Target, the high-potential iron-sulfur protein from Burkholderiales: MPMPPITRRRIVQIMPLLGAGLAGAQTQSLLQESDDEAKAVAYHADAAKVDPKKHAQYAKGQTCANCGLYAPDGDKPSGGCGLFYGKDVLAKAWCNAWVKKTG

Starting nanobody, numbered sequentially along the chain: QVQLVESGGALVQPGGSLRLSCAASGFTFSPIALRWYRQAPGKEREWVAGMYRHAPDPSYEDSVKGRFTISRDDARNTVYLQMNSLKPEDTAVYYCNVVTYTSYWGQGTQVTVSS

In silico complex, binder last:
Amino acid sequence: MPMPPITRRRIVQIMPLLGAGLAGAQTQSLLQESDDEAKAVAYHADAAKVDPKKHAQYAKGQTCANCGLYAPDGDKPSGGCGLFYGKDVLAKAWCNAWVKKTG
Amino acid sequence: QVQLVESGGALVQPGGSLRLSCAASGFTFSPIALRWYRQAPGKEREWVAGMYRHAPDPSYEDSVKGRFTISRDDARNTVYLQMNSLKPEDTAVYYCNVVTYTSYWGQGTQVTVSS
Repeated sequence: MPMPPITRRRIVQIMPLLGAGLAGAQTQSLLQESDDEAKAVAYHADAAKVDPKKHAQYAKGQTCANCGLYAPDGDKPSGGCGLFYGKDVLAKAWCNAWVKKTG
Repeated sequence: QVQLVESGGALVQPGGSLRLSCAASGFTFSPIALRWYRQAPGKEREWVAGMYRHAPDPSYEDSVKGRFTISRDDARNTVYLQMNSLKPEDTAVYYCNVVTYTSYWGQGTQVTVSS
């Protein structure tokens, strides 16, 4: 019986996350709403404070915790995000680059 | 096998201009974000500019606003950083970053602004 789960080979990529000296055992600083990088994506430290009239793509229930770019750190209230090199985000936060988790 | 290759880094005098290019290959998806970062000697890598899928306009770090412009050419799968009015503090290795499902980085291109 042919079982054709065509899995693309892993993309060979540069993995700067672990090579930057900010990954692994180091505590990363927390992204602040005042950071230029955070403002670029309208980062809100508390998703409950997002104004839906100002952010048309926001839907109730969206947070970093259920975002496809979020990397949880156990049960901690913060974790990594693919948009913020060297900084953590709050799990209850939101930004306008939020994407649904795949898989 | 997403690959990002930056080019265009050079030695320039203060007040000069450079255009950096980042040629991307190995994917056909619309990225969530296209960014430039830079890392000066002895400093942490810092965000410079970004284009984001859900934002109408590019965004810039305050120190480069009005001098740098990020853009893209979808036909060539390339991201650009036009850098004008260069200053010695812009000296750094510049890295291209593309975010799809995960974050991809190039190996960087050196920009040196010196008399």

All structures and binding outcomes described here were computed, not measured in the laboratory.

The first mutant changed the binder's arginine 35 to tyrosine, tyrosine 52 to lysine and serine 59 to phenylalanine. Arg35, in CDR1, had rested against target Leu83 and hydrogen-bonded to its backbone, while Tyr52 and Ser59, in CDR2, had met target Val41 and Ala40, respectively. Taken together, the mutations were predicted to make binding far weaker than in the starting design. No reliable binding pose emerged, and the loss could not be assigned to any one change.

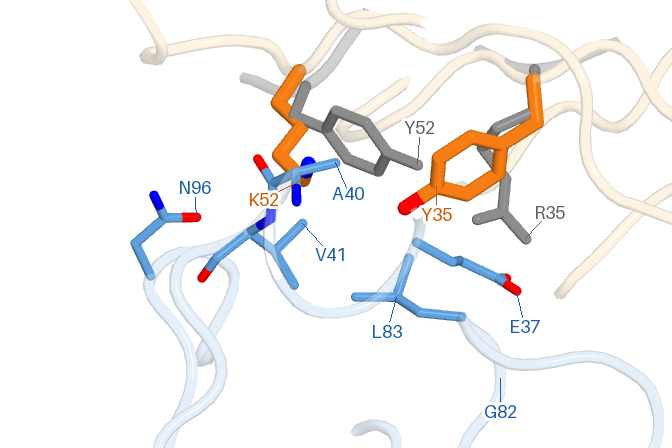
Tyrosine 52 to lysine and arginine 35 to tyrosine, overlaid on the earlier pose near target Ala40, Val41 and Leu83, with old side chains gray, new ones orange and target residues blue. In every panel, a dashed line is a polar contact in that particular model; the text goes by what most predictions agree on, which may be fewer bonds.

With the starting design still the incumbent, the next mutant changed histidine 54 to tyrosine in CDR2, where the histidine had lain against target Asn96. Predicted engagement with the target faded sharply. The mutant could not be placed with confidence, perhaps because the larger ring did not fit beside Asn96.

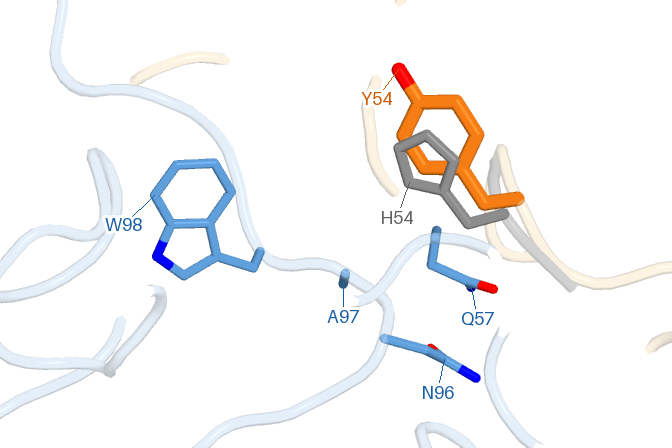
Histidine 54 to tyrosine, overlaid on the earlier pose near target Gln57, Asn96, Ala97 and Trp98.

Histidine 54 to tyrosine was then combined with isoleucine 32 to tyrosine in CDR1 and threonine 100 to serine in CDR3. Ile32 had contacted target Leu69 and Val99, and Thr100 had grazed Leu69. When binding was computed, the combination hurt it badly. Again there was no dependable pose. Tyr54 alone had been enough to cause that, so little could be learned about the other two mutations.

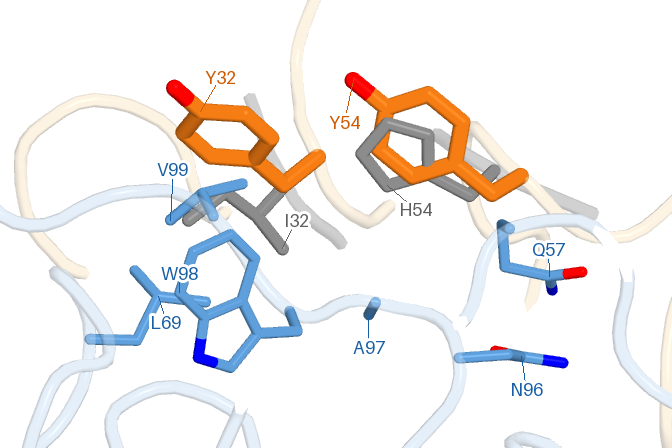
Histidine 54 to tyrosine and isoleucine 32 to tyrosine, with target Gln57, Leu69, Asn96 and Val99.

Valine 99 to histidine altered a CDR3 residue that had sat against target Leu69 and Leu83. The prediction was a poorer binder than the incumbent. His99 kept those neighbors and reached target Gly82, but binder Ile32 lost its contact with target Val99. A larger, polar ring probably suited the leucine surface less well than compact, nonpolar valine.

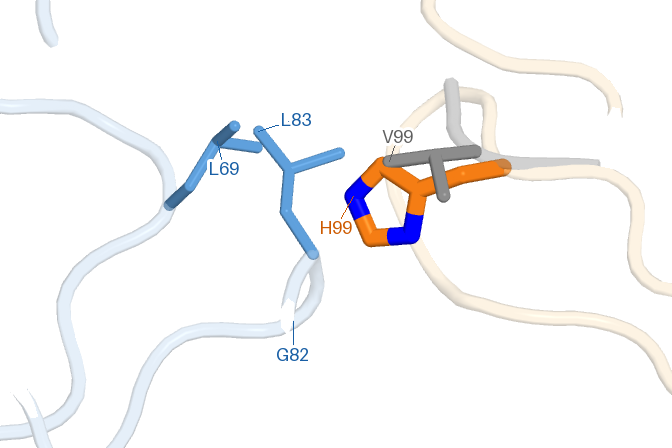
Valine 99 to histidine, with target Leu69, Gly82 and Leu83.

Serine 59 to histidine replaced the small CDR2 side chain facing Ala40, on a target helix. Taken alone, this mutation was expected to leave the binder holding far less tightly than the incumbent. No convincing complex formed, which suggested too little room for a ring so close to the helix.

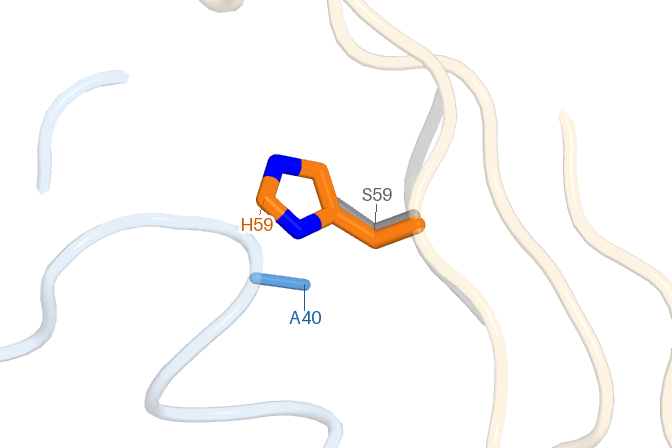
Serine 59 to histidine, beside target Ala40.

Threonine 102 to asparagine changed a CDR3 residue that had no persistent contact with the target. Modelled engagement intensified, and this mutant became the incumbent. Asn102 made no lasting contact either, so the contacts did not explain the gain.

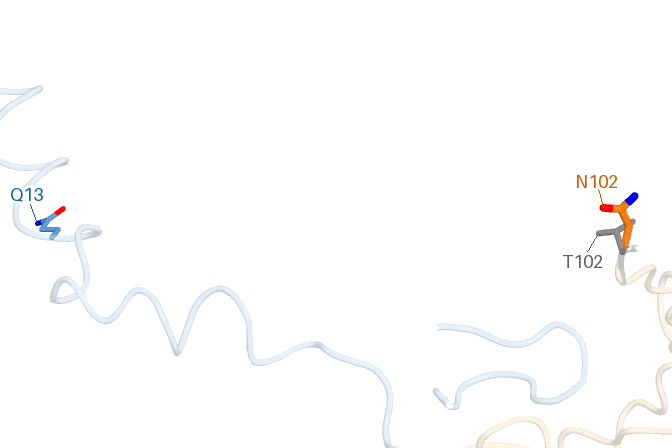
Threonine 102 to asparagine, with target Gln13.

On that background, histidine 54 to phenylalanine replaced a CDR2 ring that was only brushing target Gln57 and Asn96. The mutation severely hurt predicted binding and left no trustworthy pose. Since phenylalanine fared like tyrosine, the hydroxyl was unlikely to have been the problem. The position seemed to need histidine's smaller size or its ring nitrogens, which can form hydrogen bonds.

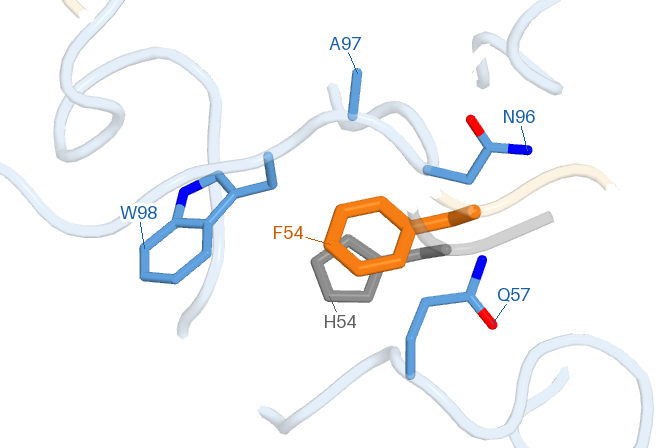
Histidine 54 to phenylalanine, with target Gln57, Asn96, Ala97 and Trp98.

Arginine 35 to isoleucine exchanged the CDR1 side chain that lay on target Leu83 and hydrogen-bonded to its backbone. The result was predicted to be a far better binder, and it took over as the incumbent. Ile35 itself only skimmed Leu83, but the binder's framework Tyr37 gained a hydrogen bond to the backbone of target Tyr85, and binder Val99 now met target Gly82. Removing a long, charged side chain, which is costly to shield from water, may have let its neighbors settle against this largely nonpolar loop.

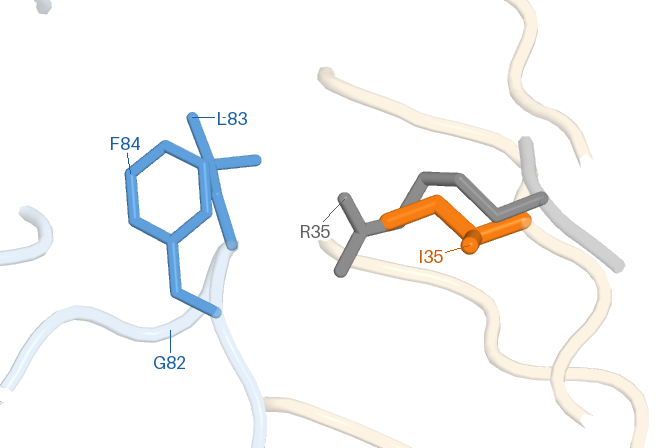
Arginine 35 to isoleucine, with target Gly82, Leu83 and Phe84.

With Ile35 and Asn102 in place, alanine 55 to valine enlarged a CDR2 residue that had no regular partner on the target. Taken alone, it was predicted to leave binding about as tight as before, and it was not kept. The pose moved, Val55 lightly touched target Ala40 and Asn96, and binder Tyr52 reached target Leu83, apparently to no net benefit.

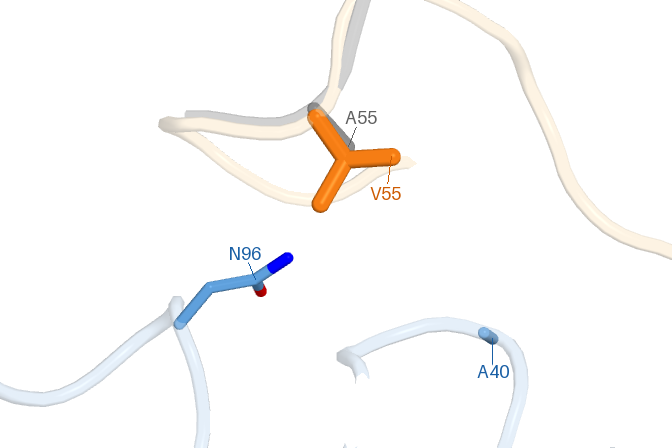
Alanine 55 to valine near target Ala40 and Asn96, with the old binder overlaid on the new pose.

Threonine 100 to isoleucine changed the CDR3 residue at the fringe of target Leu69. Computed engagement faded. Ile100 made the same glancing contact, so the added hydrocarbon found no new packing, and the contacts gave no clear reason for the decline.

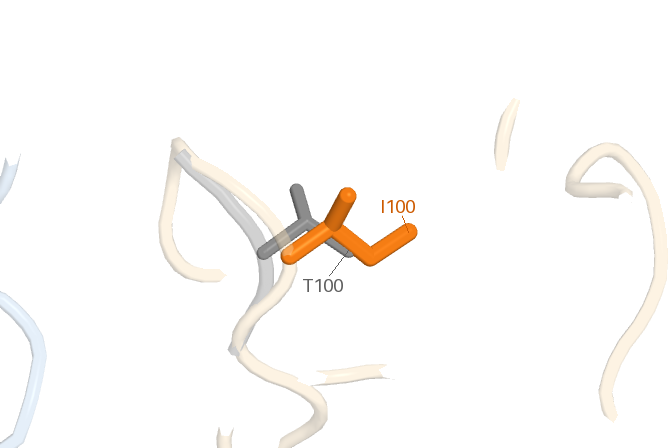
Threonine 100 to isoleucine, with the old binder overlaid on the new pose.

Another mutant joined threonine 100 to isoleucine with two CDR1 mutations, alanine 33 to leucine and isoleucine 35 to leucine. Ala33 and Ile35 had each been in slight contact with target Leu83. Binding was modelled for the set, which hurt it greatly. With no credible pose, this mutant alone could not show how the damage was divided.

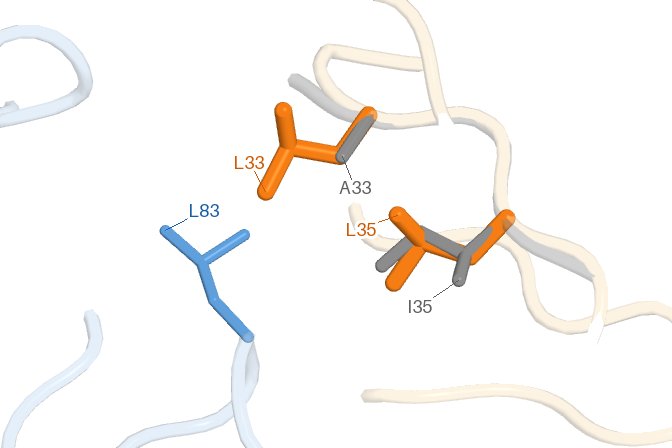
Alanine 33 to leucine and isoleucine 35 to leucine, overlaid on the earlier pose beside target Leu83.

Alanine 33 to leucine was then made by itself, at the same edge of target Leu83. It gave a far poorer predicted binder than the incumbent, again without a settled pose. The space that held a methyl group probably could not take leucine. This mutation could account for the preceding loss, leaving the effect of Leu35 unknown.

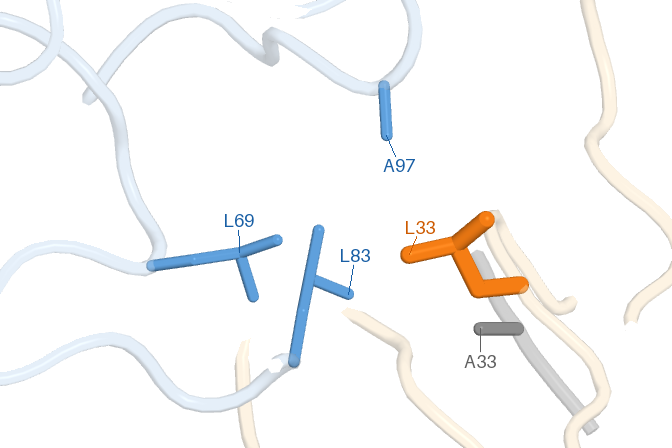
Alanine 33 to leucine, with target Leu69, Leu83 and Ala97.

Serine 59 to isoleucine returned to the CDR2 contact with target Ala40. On its own, it was expected to make binding less tight. Ile59 still met Ala40, but the binder shifted: its framework Trp47 came off Ala40, and its Ile32 traded target Leu69 for Ala97. Binder Ser103 gained packing and a hydrogen bond at the backbone of target Gly82, and binder Glu61 moved away from the like charge of target Asp36, yet these did not compensate. As with histidine, extra bulk at position 59 seemed to disturb the fit against the helix.

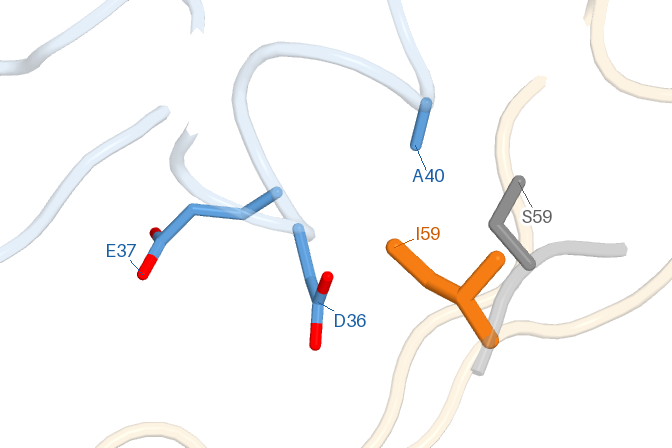
Serine 59 to isoleucine, with target Asp36, Glu37 and Ala40.

Arginine 53 to valine and alanine 55 to valine in CDR2 came together with threonine 100 to asparagine in CDR3. Arg53 had grazed target Val99, Thr100 had grazed target Leu69, and Ala55 had lacked a stable contact. Predicted engagement intensified, and all three mutations passed into the new incumbent.

In a shifted pose, Val53 rested on target Ala97, Val55 brushed target Ala40, Val41 and Asn96, and Asn100 had no consistent partner. Binder His54 now lay against target Gln57 and hydrogen-bonded to the backbone of Asn96, while binder Tyr52 exchanged target Ala40 for Leu83. Compact nonpolar side chains may have seated CDR2 more closely, but no single mutation could be credited, and Val55 alone had been neutral.

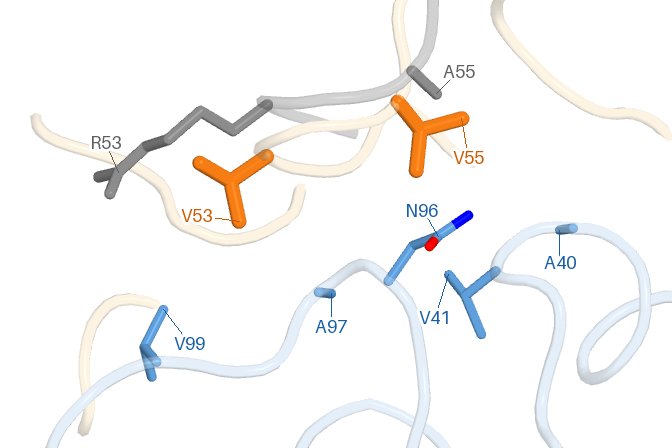
Arginine 53 to valine and alanine 55 to valine, with target Ala40, Val41, Asn96, Ala97 and Val99.

Tyrosine 101 to glycine changed a CDR3 residue that had contacted target Gly68, Val99 and Thr102 and hydrogen-bonded to the backbone of target Lys100. The mutation hurt computed binding. Gly101 had only a faint contact with target Leu69, although binder Tyr52 regained target Ala40. Losing the broad aromatic surface and the hydrogen bond was the likely cause.

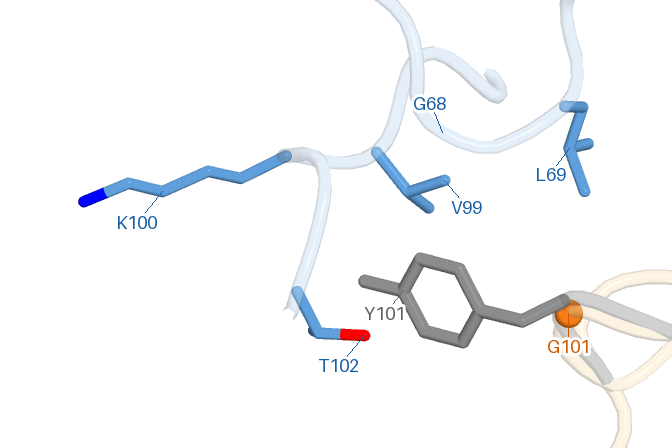
Tyrosine 101 to glycine, with target Gly68, Leu69, Val99, Lys100 and Thr102.

Isoleucine 32 to asparagine put an amide where CDR1 had leaned on target Leu69 and Val99. The mutant was predicted to be on par with the incumbent, which stayed in place. Asn32 kept Leu69 but lost target Val99, and the binder's own Val99 came away from Leu69. Those contacts apparently mattered less than their nonpolar character suggested.

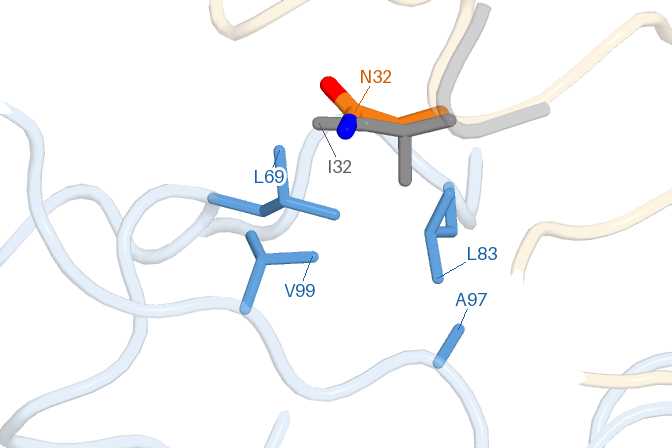
Isoleucine 32 to asparagine, with target Leu69, Leu83, Ala97 and Val99.

Phenylalanine 29 to glutamate in CDR1 was combined with two reversions, isoleucine 35 to arginine and asparagine 102 to threonine. Of the old residues, only Ile35 had made a steady contact, with target Leu83. Modelled engagement fell steeply. Arg35 lay on Leu83 and hydrogen-bonded to the backbones of target Gly82 and Leu83, but binder Tyr37 lost its bond to target Tyr85, and Glu29 and Thr102 found no lasting partners. The mutations were not separated here, though the result fitted the earlier inference that arginine cost more than its hydrogen bonds returned.

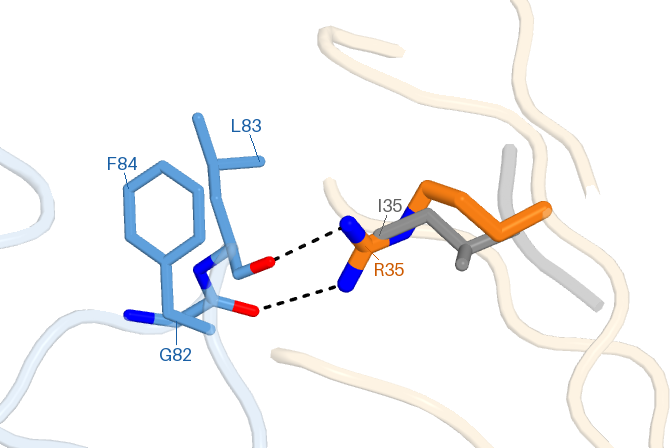
Isoleucine 35 to arginine, with target Gly82, Leu83 and Phe84.

Valine 99 to phenylalanine enlarged the CDR3 residue now resting on target Leu69 and Gly82. The prediction was a poorer binder than the incumbent. Phe99 kept those contacts and added target Leu83, and binder Tyr101 gained Leu69, so the contacts alone did not explain the loss. Read alongside histidine, it suggested that a ring, polar or not, fitted this site less comfortably than valine.

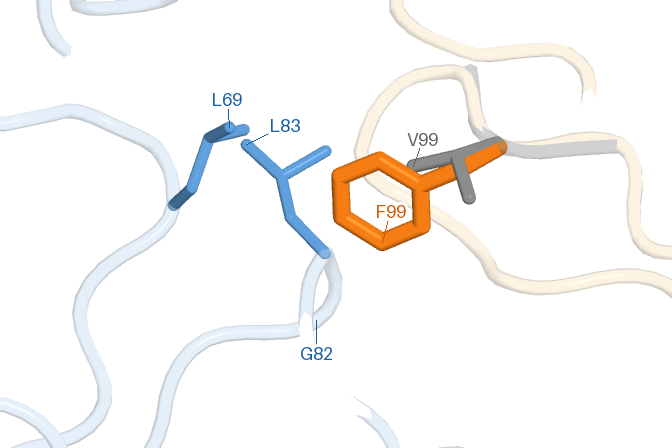
Valine 99 to phenylalanine near target Leu69, Gly82 and Leu83, with the old binder overlaid on the new pose.

Tyrosine 101 to lysine replaced the CDR3 residue that spanned target Gly68, Val99 and Thr102 and bonded to the backbone of target Lys100. Taken alone, the mutation was predicted to make binding far less tight. The pose changed, and Lys101 only skimmed target Leu69 and Thr102. Lysine gave up the aromatic contacts as glycine had, and its charge beside a nonpolar patch may have added a further penalty.

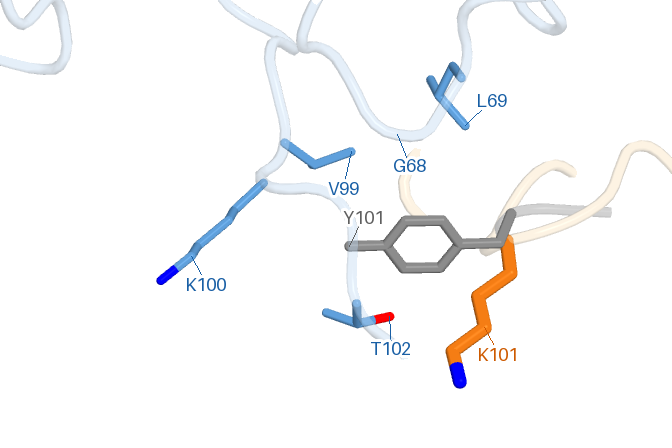
Tyrosine 101 to lysine, with target Gly68, Leu69, Val99, Lys100 and Thr102.

The best design overall carried arginine 35 to isoleucine, arginine 53 to valine, alanine 55 to valine, threonine 100 to asparagine and threonine 102 to asparagine. It was predicted to bind far better than the starting nanobody, with a confidently modelled interface.

Final sequence: QVQLVESGGALVQPGGSLRLSCAASGFTFSPIALIWYRQAPGKEREWVAGMYVHVPDPSYEDSVKGRFTISRDDARNTVYLQMNSLKPEDTAVYYCNVVNYNSYWGQGTQVTVSS

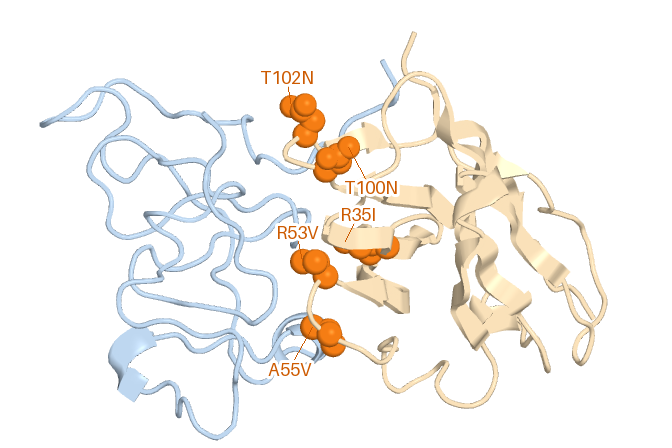
The whole final complex, with the target pale blue, the binder pale orange and the side chains that differ from the start as orange spheres.

The predictions favored a compact, largely nonpolar surface against the target's Leu69 and its loop from Gly82 to Tyr85. On the binder, that meant alanine at 33, valine at 99 and, most clearly, isoleucine in place of arginine at 35. Framework Tyr37, Arg45 and Trp105 gathered around target Tyr85, with Tyr37 hydrogen-bonding to the loop's backbone, while Trp47 covered target Asp36, Glu37 and Ala40. These framework residues were never varied, nor were binder Glu61 and Asp62, which remained near the like charge of Asp36.

Elsewhere on the binder, the predictions favored tyrosine at 101 for its packing and its bond to target Lys100, histidine at 54 beside target Gln57 and Asn96, and a small serine at 59 against the helix. Binder Tyr52 bridged target Val41 and Leu83. Val53, Val55 and Asn100 were supported only as a group, Asn102 helped for no visible reason, and position 32 accepted either isoleucine or asparagine.

The predictions argued against added bulk at binder positions 33, 54, 59 and 99, against isoleucine at 100, and against giving up the ring at 101. An extra contact or hydrogen bond was not enough to improve predicted binding, which seemed to depend more on each side chain leaving its neighbors room to meet the target.